# Fitting a nanobody to a response regulator's helical face

A surface of helices and loops that mixes methionine, valine and proline with threonine and histidine poses a double problem: a binder must cover greasy side chains without stranding the polar groups among them. Here that surface belongs to a response regulator from Telmatobacter sp. DSM 110680, and the binder is a nanobody.

Target sequence: METKRPKVLVIDDEPTHADTLAMVLNISGFEAIAAHSATHGVDLAMQTAFDYLVTDVVMNGMNGIDAAIAIHRLLPNCRILLISGNNDTSPLLDAAIAQGHAFDILAKPVHPTVLLSYLRAPAGTIPE

Starting nanobody: EVQLVESGGGLVQAGGSLRLSCVASGIDIGELIIAWYRQPPGNERDWVATIVGDDTALADSVKGRFTVSRDNAKNTLYLQMNSLEPEDTATYYCWDWDREIWGQGTLVTVSS

Folding the sequences together gives this model.
Amino acid sequence: METKRPKVLVIDDEPTHADTLAMVLNISGFEAIAAHSATHGVDLAMQTAFDYLVTDVVMNGMNGIDAAIAIHRLLPNCRILLISGNNDTSPLLDAAIAQGHAFDILAKPVHPTVLLSYLRAPAGTIPE
Amino acid sequence: EVQLVESGGGLVQAGGSLRLSCVASGIDIGELIIAWYRQPPGNERDWVATIVGDDTALADSVKGRFTVSRDNAKNTLYLQMNSLEPEDTATYYCWDWDREIWGQGTLVTVSS
């Protein structure tokens, strides 16, 4: 019995960073697709049911928190992980919390093995 | 501060081999995810290979000809390039994913 590879959407407006993370995830047992903008990422989420979203927070145009909110509405079962810099995310995170959104966050610098361990950890939280 | 320095480039005839080195300073190489990129003359940088932990991935154009390895004692990542072709001519860079740091590059020229 072979398990299906979890589908991961990676959003980062730095193409080399986004593409490389997707490649890392693909060799690590995931099925990852990179989007180079939040808008492109939301469009992909309309077409494909992703199991995970990994997104940078500060991006040109739509930020990663707005993308996460939009994708959560499209894909309520998608587990969302934000990647944030210390100085550039606090006001955005506060606004999201005020709207009732609590997303998991890894602060930069992110070691990829830490990211992989996080994604492989059991998603045992089923809040009701 | 993390720095990456590539070396080992040079002129080689088609069918030949070269081994490139990427020496890291400021952090242990085993704690890095490093990608090799190459920039052919007049073109954009293309992905070549990625290593994370013990896992590696290679671009289709170099599979079976290139391999990636590391030597933790020397804090060095290697790119072994065999069966070189003229289209492999490029400046080769290593790149640290987490810090988005590029090395300075090493030029490989493959003559026919």

All structures and binding effects described here are computed, and none is measured. Numbering runs sequentially along each chain, without an antibody numbering scheme. Each variant is made from, and compared with, the running best, initially the starting nanobody.

## The helical face

What happens with proline in place of the binder's Ile33, which touches target Val24 and Pro112, and isoleucine in place of Trp95, which lies against target Thr16, His17 and Thr20?

Result: Predicted affinity falls, and the starting design stays. No reliable binding arrangement emerges, and the loss cannot be assigned to either change alone.

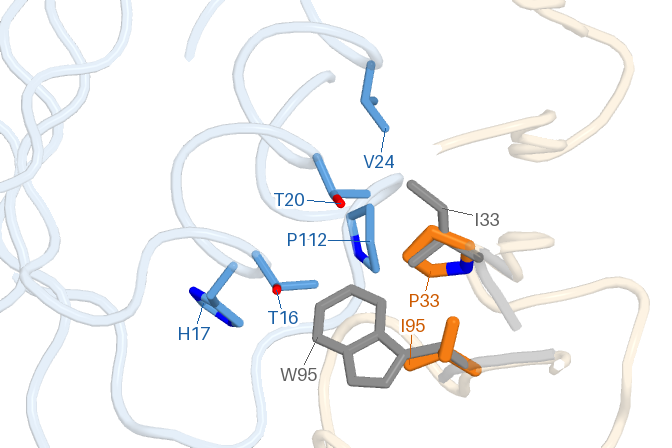
Pro33 and Ile95, laid onto the earlier pose near target Thr16, His17, Thr20, Val24 and Pro112, with old side chains gray, new ones orange and target residues blue. These views use one predicted model apiece and draw its polar contacts as dashes; some don't hold up in repeat predictions, and the text doesn't count them.

The binder's Val52 meets target Val24 and Pro112, while Glu100 touches target His17 near the like-charged Glu14. What about tryptophan in place of Val52, with aspartate in place of Glu100?

Result: Predicted affinity rises sharply, and both changes enter the running best. Trp52 adds target Met23 and Ile27 to its partners, while Asp100 keeps the same neighbours. Binder Thr50 gains Met23, though Tyr37 and Ala57 lose contacts. Wider nonpolar coverage is a plausible cause, but the changes are not separated.

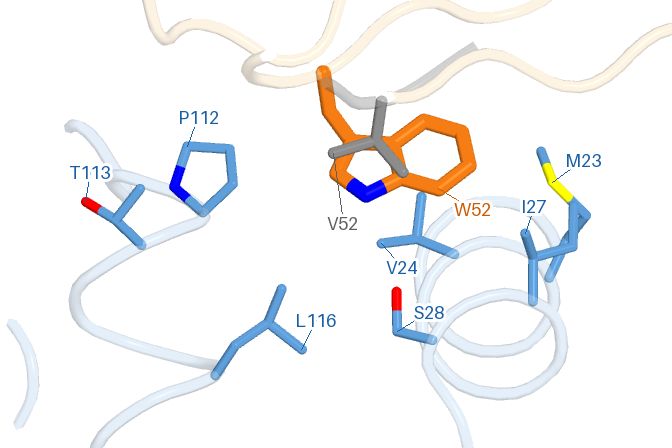
Tryptophan in place of Val52, with target Met23, Val24, Ile27, Pro112 and Leu116.

How does aspartate fare in place of the binder's Thr50, now resting on target Met23?

Result: The change is predicted to be strongly deleterious and is dropped. The complex cannot be modelled with confidence. A carboxylate beside methionine would probably shed water without gaining a polar partner.

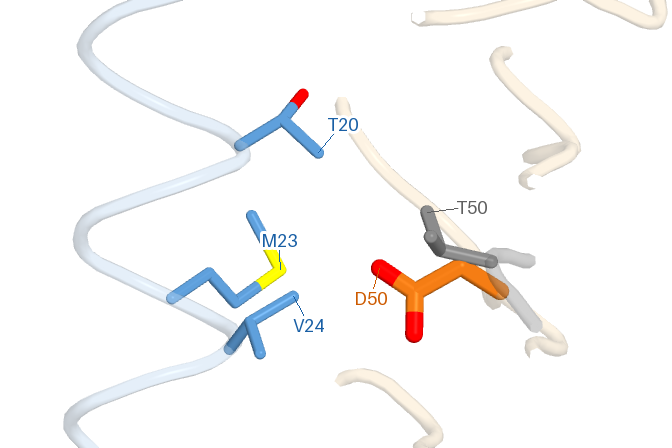
Aspartate in place of Thr50, near target Thr20, Met23 and Val24.

## The CDR3 edge and CDR2

The binder's Asp98 touches target Lys108 and Pro109 and hydrogen-bonds to the Val110 backbone. What does tryptophan in place of Asp98 do?

Result: Predicted affinity falls, so Asp98 stays. The ring lies against Pro109 and Val110, but the bond to Val110 disappears, and binder Trp97 loses Val110 and its backbone's bond to target His17. New contacts from binder Tyr37 and Asp100 apparently do not compensate.

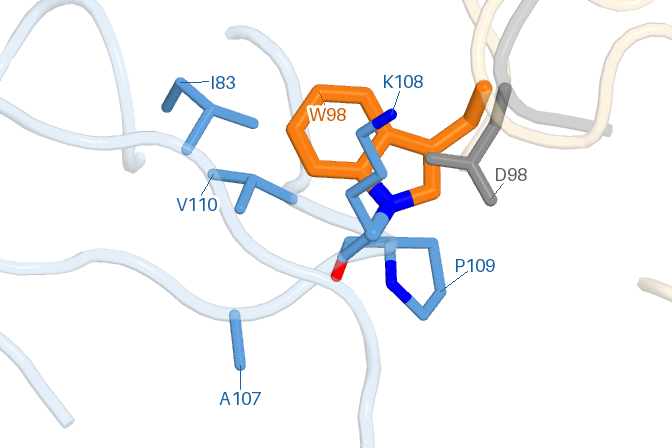
Tryptophan in place of Asp98, beside target Lys108, Pro109 and Val110.

What follows from leucine in place of the binder's Asp100, which touches target His17 and sits near Glu14?

Result: A large fall in predicted affinity rules it out. Leucine touches Glu14 but leaves His17, the binder shifts, and its Trp97 loses Val110 and a bond to the His17 backbone. Relieving charge repulsion seems to matter less than keeping a polar partner for His17.

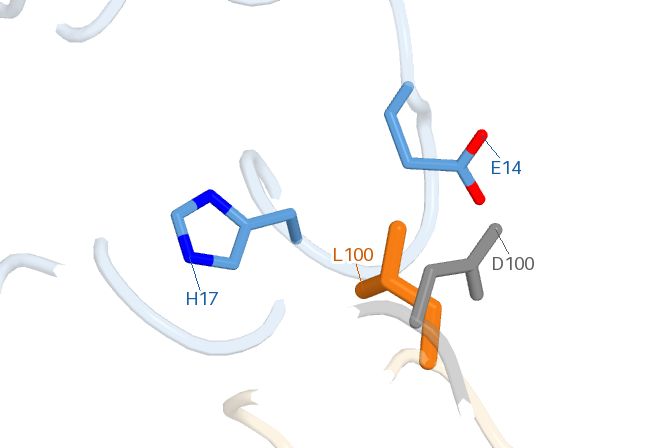
Leucine in place of Asp100, with target Glu14 and His17.

The binder's Trp52 spans target Met23, Val24, Ile27 and Pro112. How does leucine in place of Trp52 compare?

Result: Predicted affinity falls steeply, and tryptophan remains. With no dependable pose to inspect, the likely explanation is that leucine, though hydrophobic, is too small to bridge the two helices.

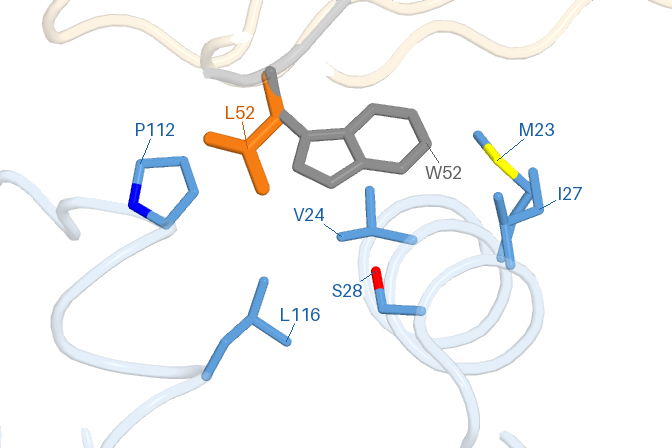
Leucine in place of Trp52, laid onto the earlier pose near target Met23, Val24, Ile27 and Pro112.

And glycine in place of the binder's Asp98, which touches target Lys108 and Pro109 and bonds to Val110?

Result: This is predicted to be beneficial and joins the running best. Gly98 hydrogen-bonds to Val110 backbone to backbone. Binder Trp52 trades target Ile27 for Thr113 and Leu116, Asp55 picks up Ile27, and Trp97's backbone loses its bond to His17. Having no side chain probably lets the two main chains approach closely.

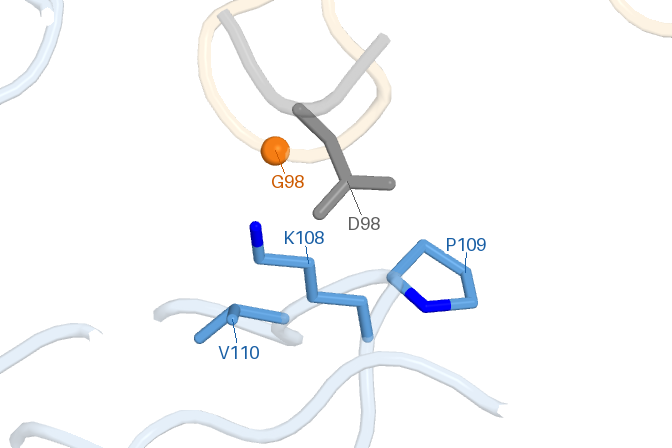
Glycine in place of Asp98, beside target Lys108, Pro109 and Val110.

## Around the target's Val24 and Pro112

What is the effect of valine in place of the binder's Ile33, which contacts target Val24 and Pro112?

Result: Predicted affinity falls, and isoleucine is kept. Valine reaches the same partners, but binder Trp52 loses target Thr113. The shorter side chain may fill the space less snugly.

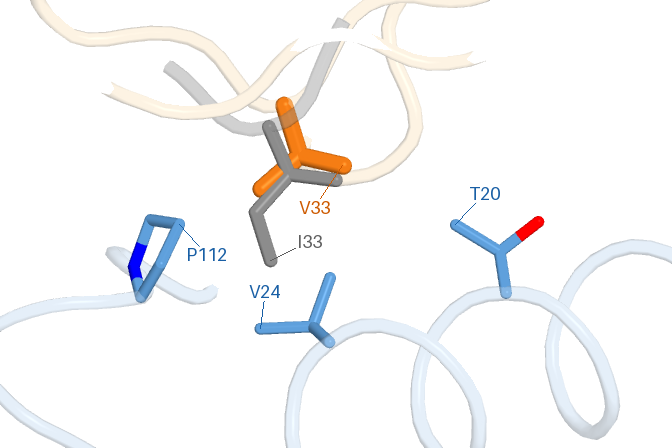
Valine in place of Ile33, with target Thr20, Val24 and Pro112.

The binder's Gly98 pairs with the backbone of target Val110. What about leucine in place of Gly98?

Result: Leucine is predicted to be strongly deleterious and is discarded. No trustworthy pose is found; the side chain may obstruct the backbone pairing.

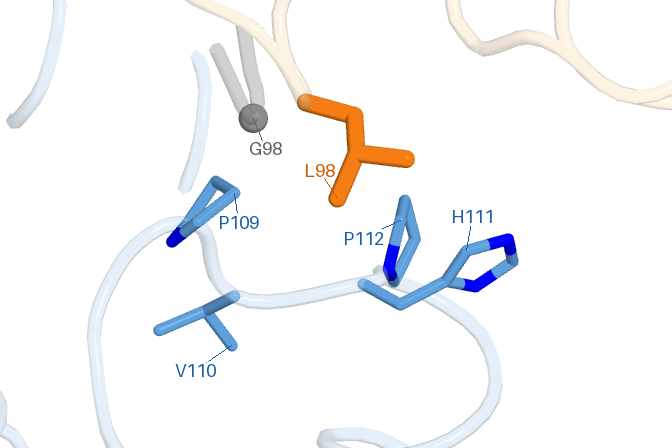
Leucine in place of Gly98, near target Pro109, Val110, His111 and Pro112.

The binder's Trp97 touches target His17, Thr20, Leu21, Val110 and Pro112, and bonds to the His17 backbone. How does phenylalanine in place of Trp97 perform?

Result: Predicted affinity falls markedly, so Trp97 stays. Phenylalanine keeps most partners but loses Pro112 and the hydrogen bond, and binder Trp52 leaves Thr113. Both the reach of the indole ring and its NH donor probably count.

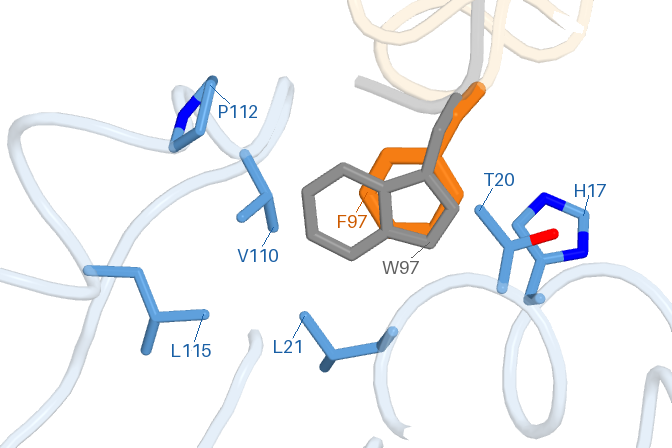
Phenylalanine in place of Trp97, among target His17, Thr20, Leu21, Val110 and Pro112.

What does serine do in place of the binder's Thr50, which leans on target Met23?

Result: The change is predicted to be deleterious and is not kept. Serine only grazes Met23, and binder Trp52 loses Thr113. Threonine's methyl group, which both serine and aspartate lack, likely supplies the useful contact.

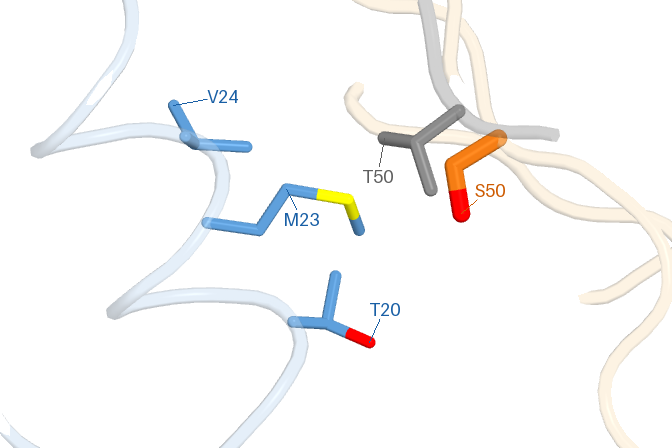
Serine in place of Thr50, near target Thr20, Met23 and Val24.

The binder's Glu31 just brushes target Pro112. What happens with alanine in place of Glu31?

Result: It is predicted to be neutral, and the running best is unchanged. Alanine makes similarly faint contact, suggesting that this peripheral side chain contributes little.

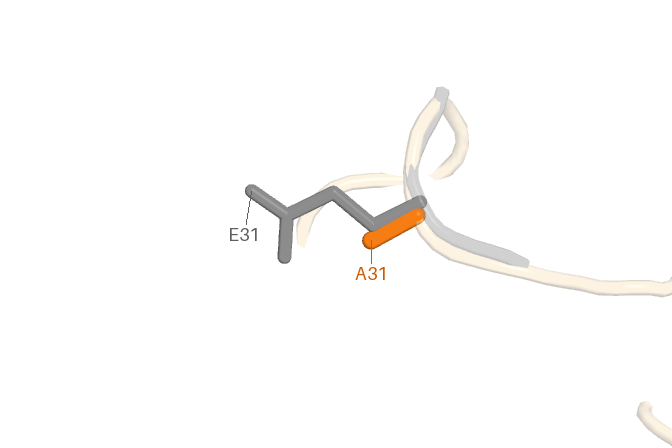
Alanine in place of Glu31, with no target residue close enough to be drawn.

What about tryptophan in place of the binder's Ile33, set against target Val24 and Pro112?

Result: Predicted affinity falls, and Ile33 stays. The ring additionally reaches target Leu21, Leu115 and Leu116, but binder Trp52 gives up Pro112, Thr113 and Leu116 while regaining Ile27. The neighbouring tryptophans seem to compete for one patch.

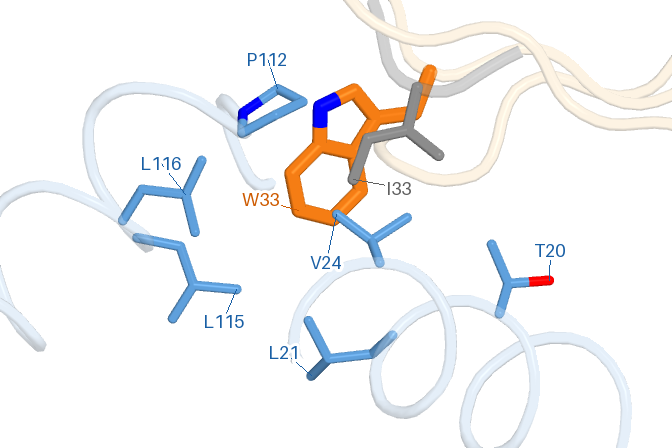
Tryptophan in place of Ile33, among target Leu21, Val24, Pro112, Leu115 and Leu116.

The binder's Trp95 covers target Thr16, His17 and Thr20, and Gly98 bonds to Val110. What follows from tyrosine in place of Trp95, with isoleucine in place of Gly98?

Result: The pair is predicted to be highly deleterious, and neither change is kept. No convincing pose results. Bulk at position 98 could suffice to explain this, leaving tyrosine's own effect unknown.

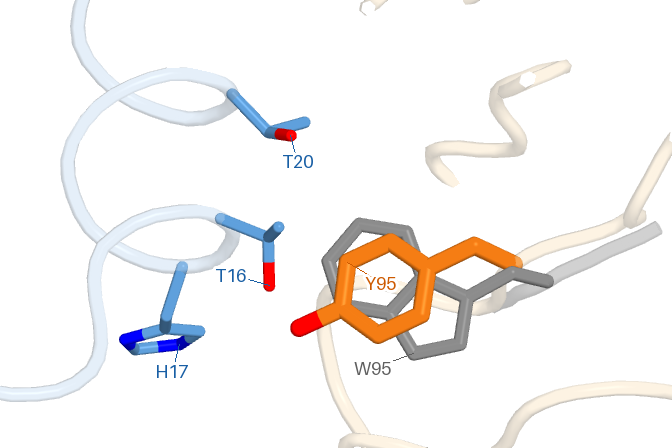
Tyrosine in place of Trp95, near target Thr16, His17 and Thr20.

## From the target's Ile27 to its Val110 loop

How does valine fare in place of the binder's Ala57, which touches target Met23?

Result: Predicted affinity rises, and Val57 enters the running best. It retains Met23 and also reaches Ile27, probably covering more nonpolar surface without crowding its neighbours.

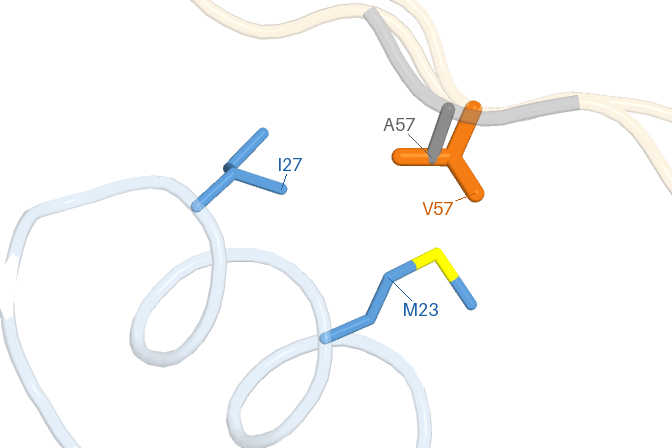
Valine in place of Ala57, with target Met23 and Ile27.

With Val57 present, what does phenylalanine do in place of the binder's Trp97, still bonded to target His17 and touching Thr20, Leu21, Val110 and Pro112?

Result: Predicted affinity again falls sharply, and tryptophan is retained. The hydrogen bond and Pro112 contact vanish as before, supporting a specific need for indole.

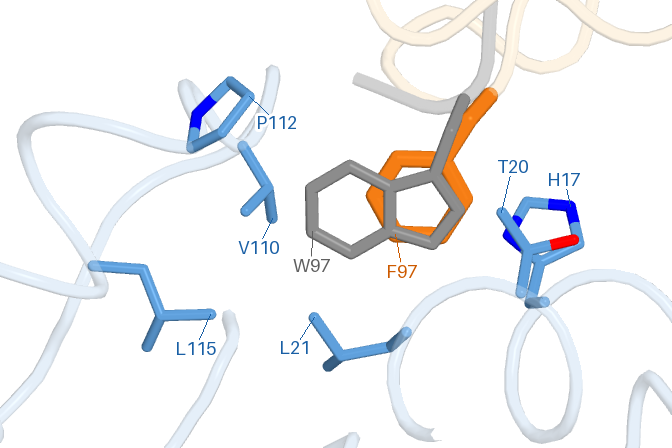
Phenylalanine in place of Trp97, with target His17, Thr20, Leu21, Val110 and Pro112.

On this background, what about leucine in place of the binder's Gly98, the backbone partner of target Val110?

Result: The fall in predicted affinity is large, so glycine stays. Leucine touches target Pro109 and His111, but the backbone bond is gone. Binder Trp97 loses Val110, and Thr50 and Val57 lose Met23, suggesting that the disturbance spreads across the interface.

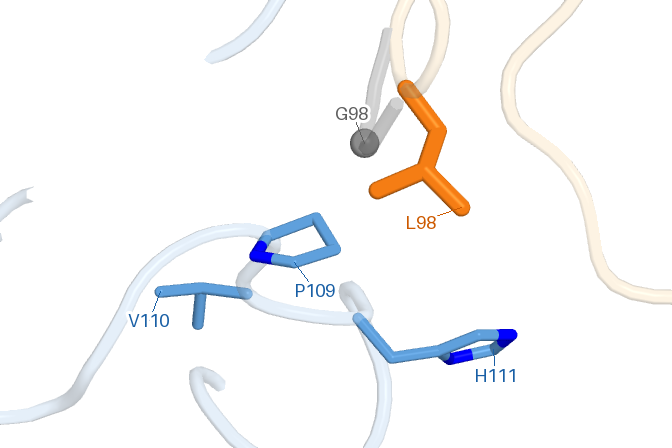
Leucine in place of Gly98, beside target Pro109, Val110 and His111.

How does this background respond to valine in place of the binder's Ile33, next to target Val24 and Pro112?

Result: Valine is again predicted to be deleterious and is dropped. Its partners are unchanged, while target Ile27 loses binder Val57 and gains Trp52. These contacts do not clearly explain the loss.

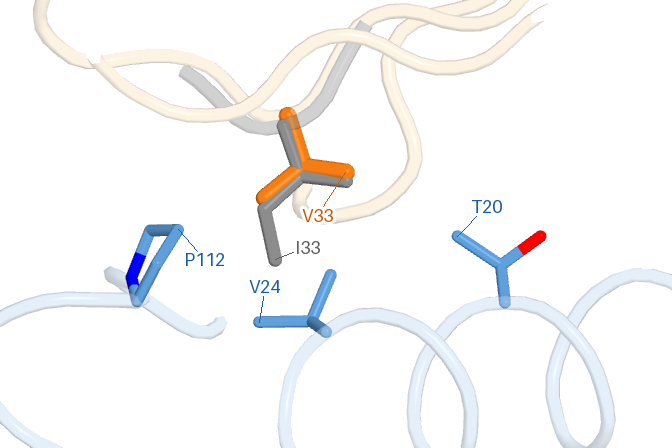
Valine in place of Ile33, near target Thr20, Val24 and Pro112.

The binder's Asp55 touches target Ile27, and Gly98 bonds to Val110. What happens with asparagine in place of Asp55, plus leucine in place of Gly98?

Result: Predicted affinity falls heavily, and the running best stands. The binding arrangement is uncertain. Leucine alone is already predicted to be strongly deleterious, so asparagine cannot be judged.

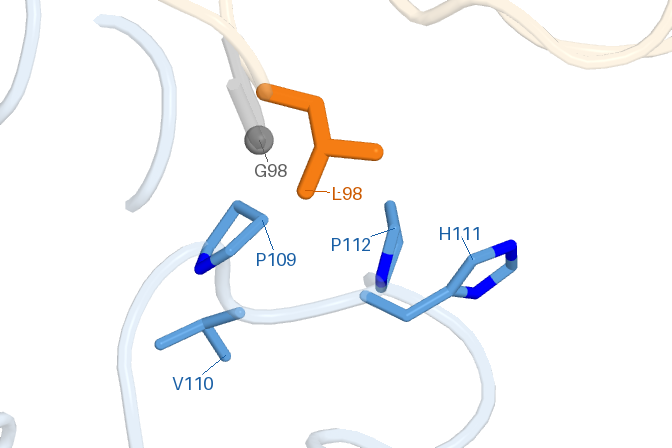
Leucine in place of Gly98, with target Pro109, Val110, His111 and Pro112.

## What this target wants

The best design overall carries Trp52, Val57, Gly98 and Asp100. Its interface is confidently modelled, and its predicted affinity is far above that of the start.

Final nanobody: EVQLVESGGGLVQAGGSLRLSCVASGIDIGELIIAWYRQPPGNERDWVATIWGDDTVLADSVKGRFTVSRDNAKNTLYLQMNSLEPEDTATYYCWDWGRDIWGQGTLVTVSS

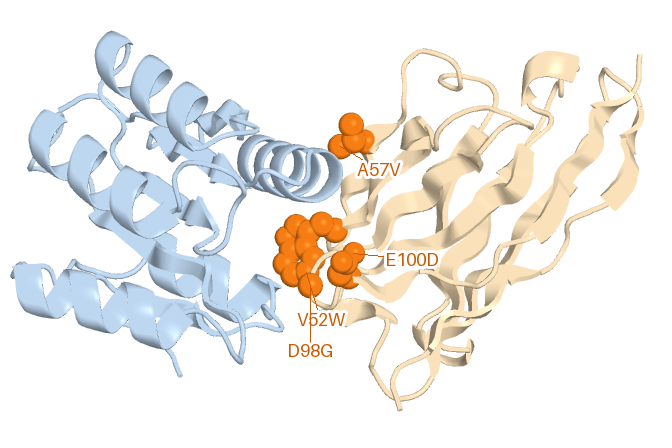
The final complex, with the target pale blue, the binder pale orange and side chains that differ from the start as orange spheres.

The predictions favor fitted nonpolar coverage of the helices. Binder Trp52 spans target Val24, Pro112, Thr113 and Leu116, with medium-sized Ile33 alongside. Binder Thr50 and Val57 bring methyl groups to target Met23, and Val57 extends to Ile27.

In CDR3, they favor tryptophan at 97, bonding to the target's His17 backbone, and glycine at 98, pairing with the Val110 backbone. Binder Asp100 hydrogen-bonds to His17 in the final model. Binder Trp95 covers target Thr16, His17 and Thr20, although it is never changed alone.

The predictions argue against smaller side chains at binder positions 52 and 97, shrinking or greatly enlarging Ile33, charge or a missing methyl at 50, bulky residues at 98 and leucine at 100. A new contact appears worthwhile chiefly when it leaves the neighbouring packing and key hydrogen bonds intact.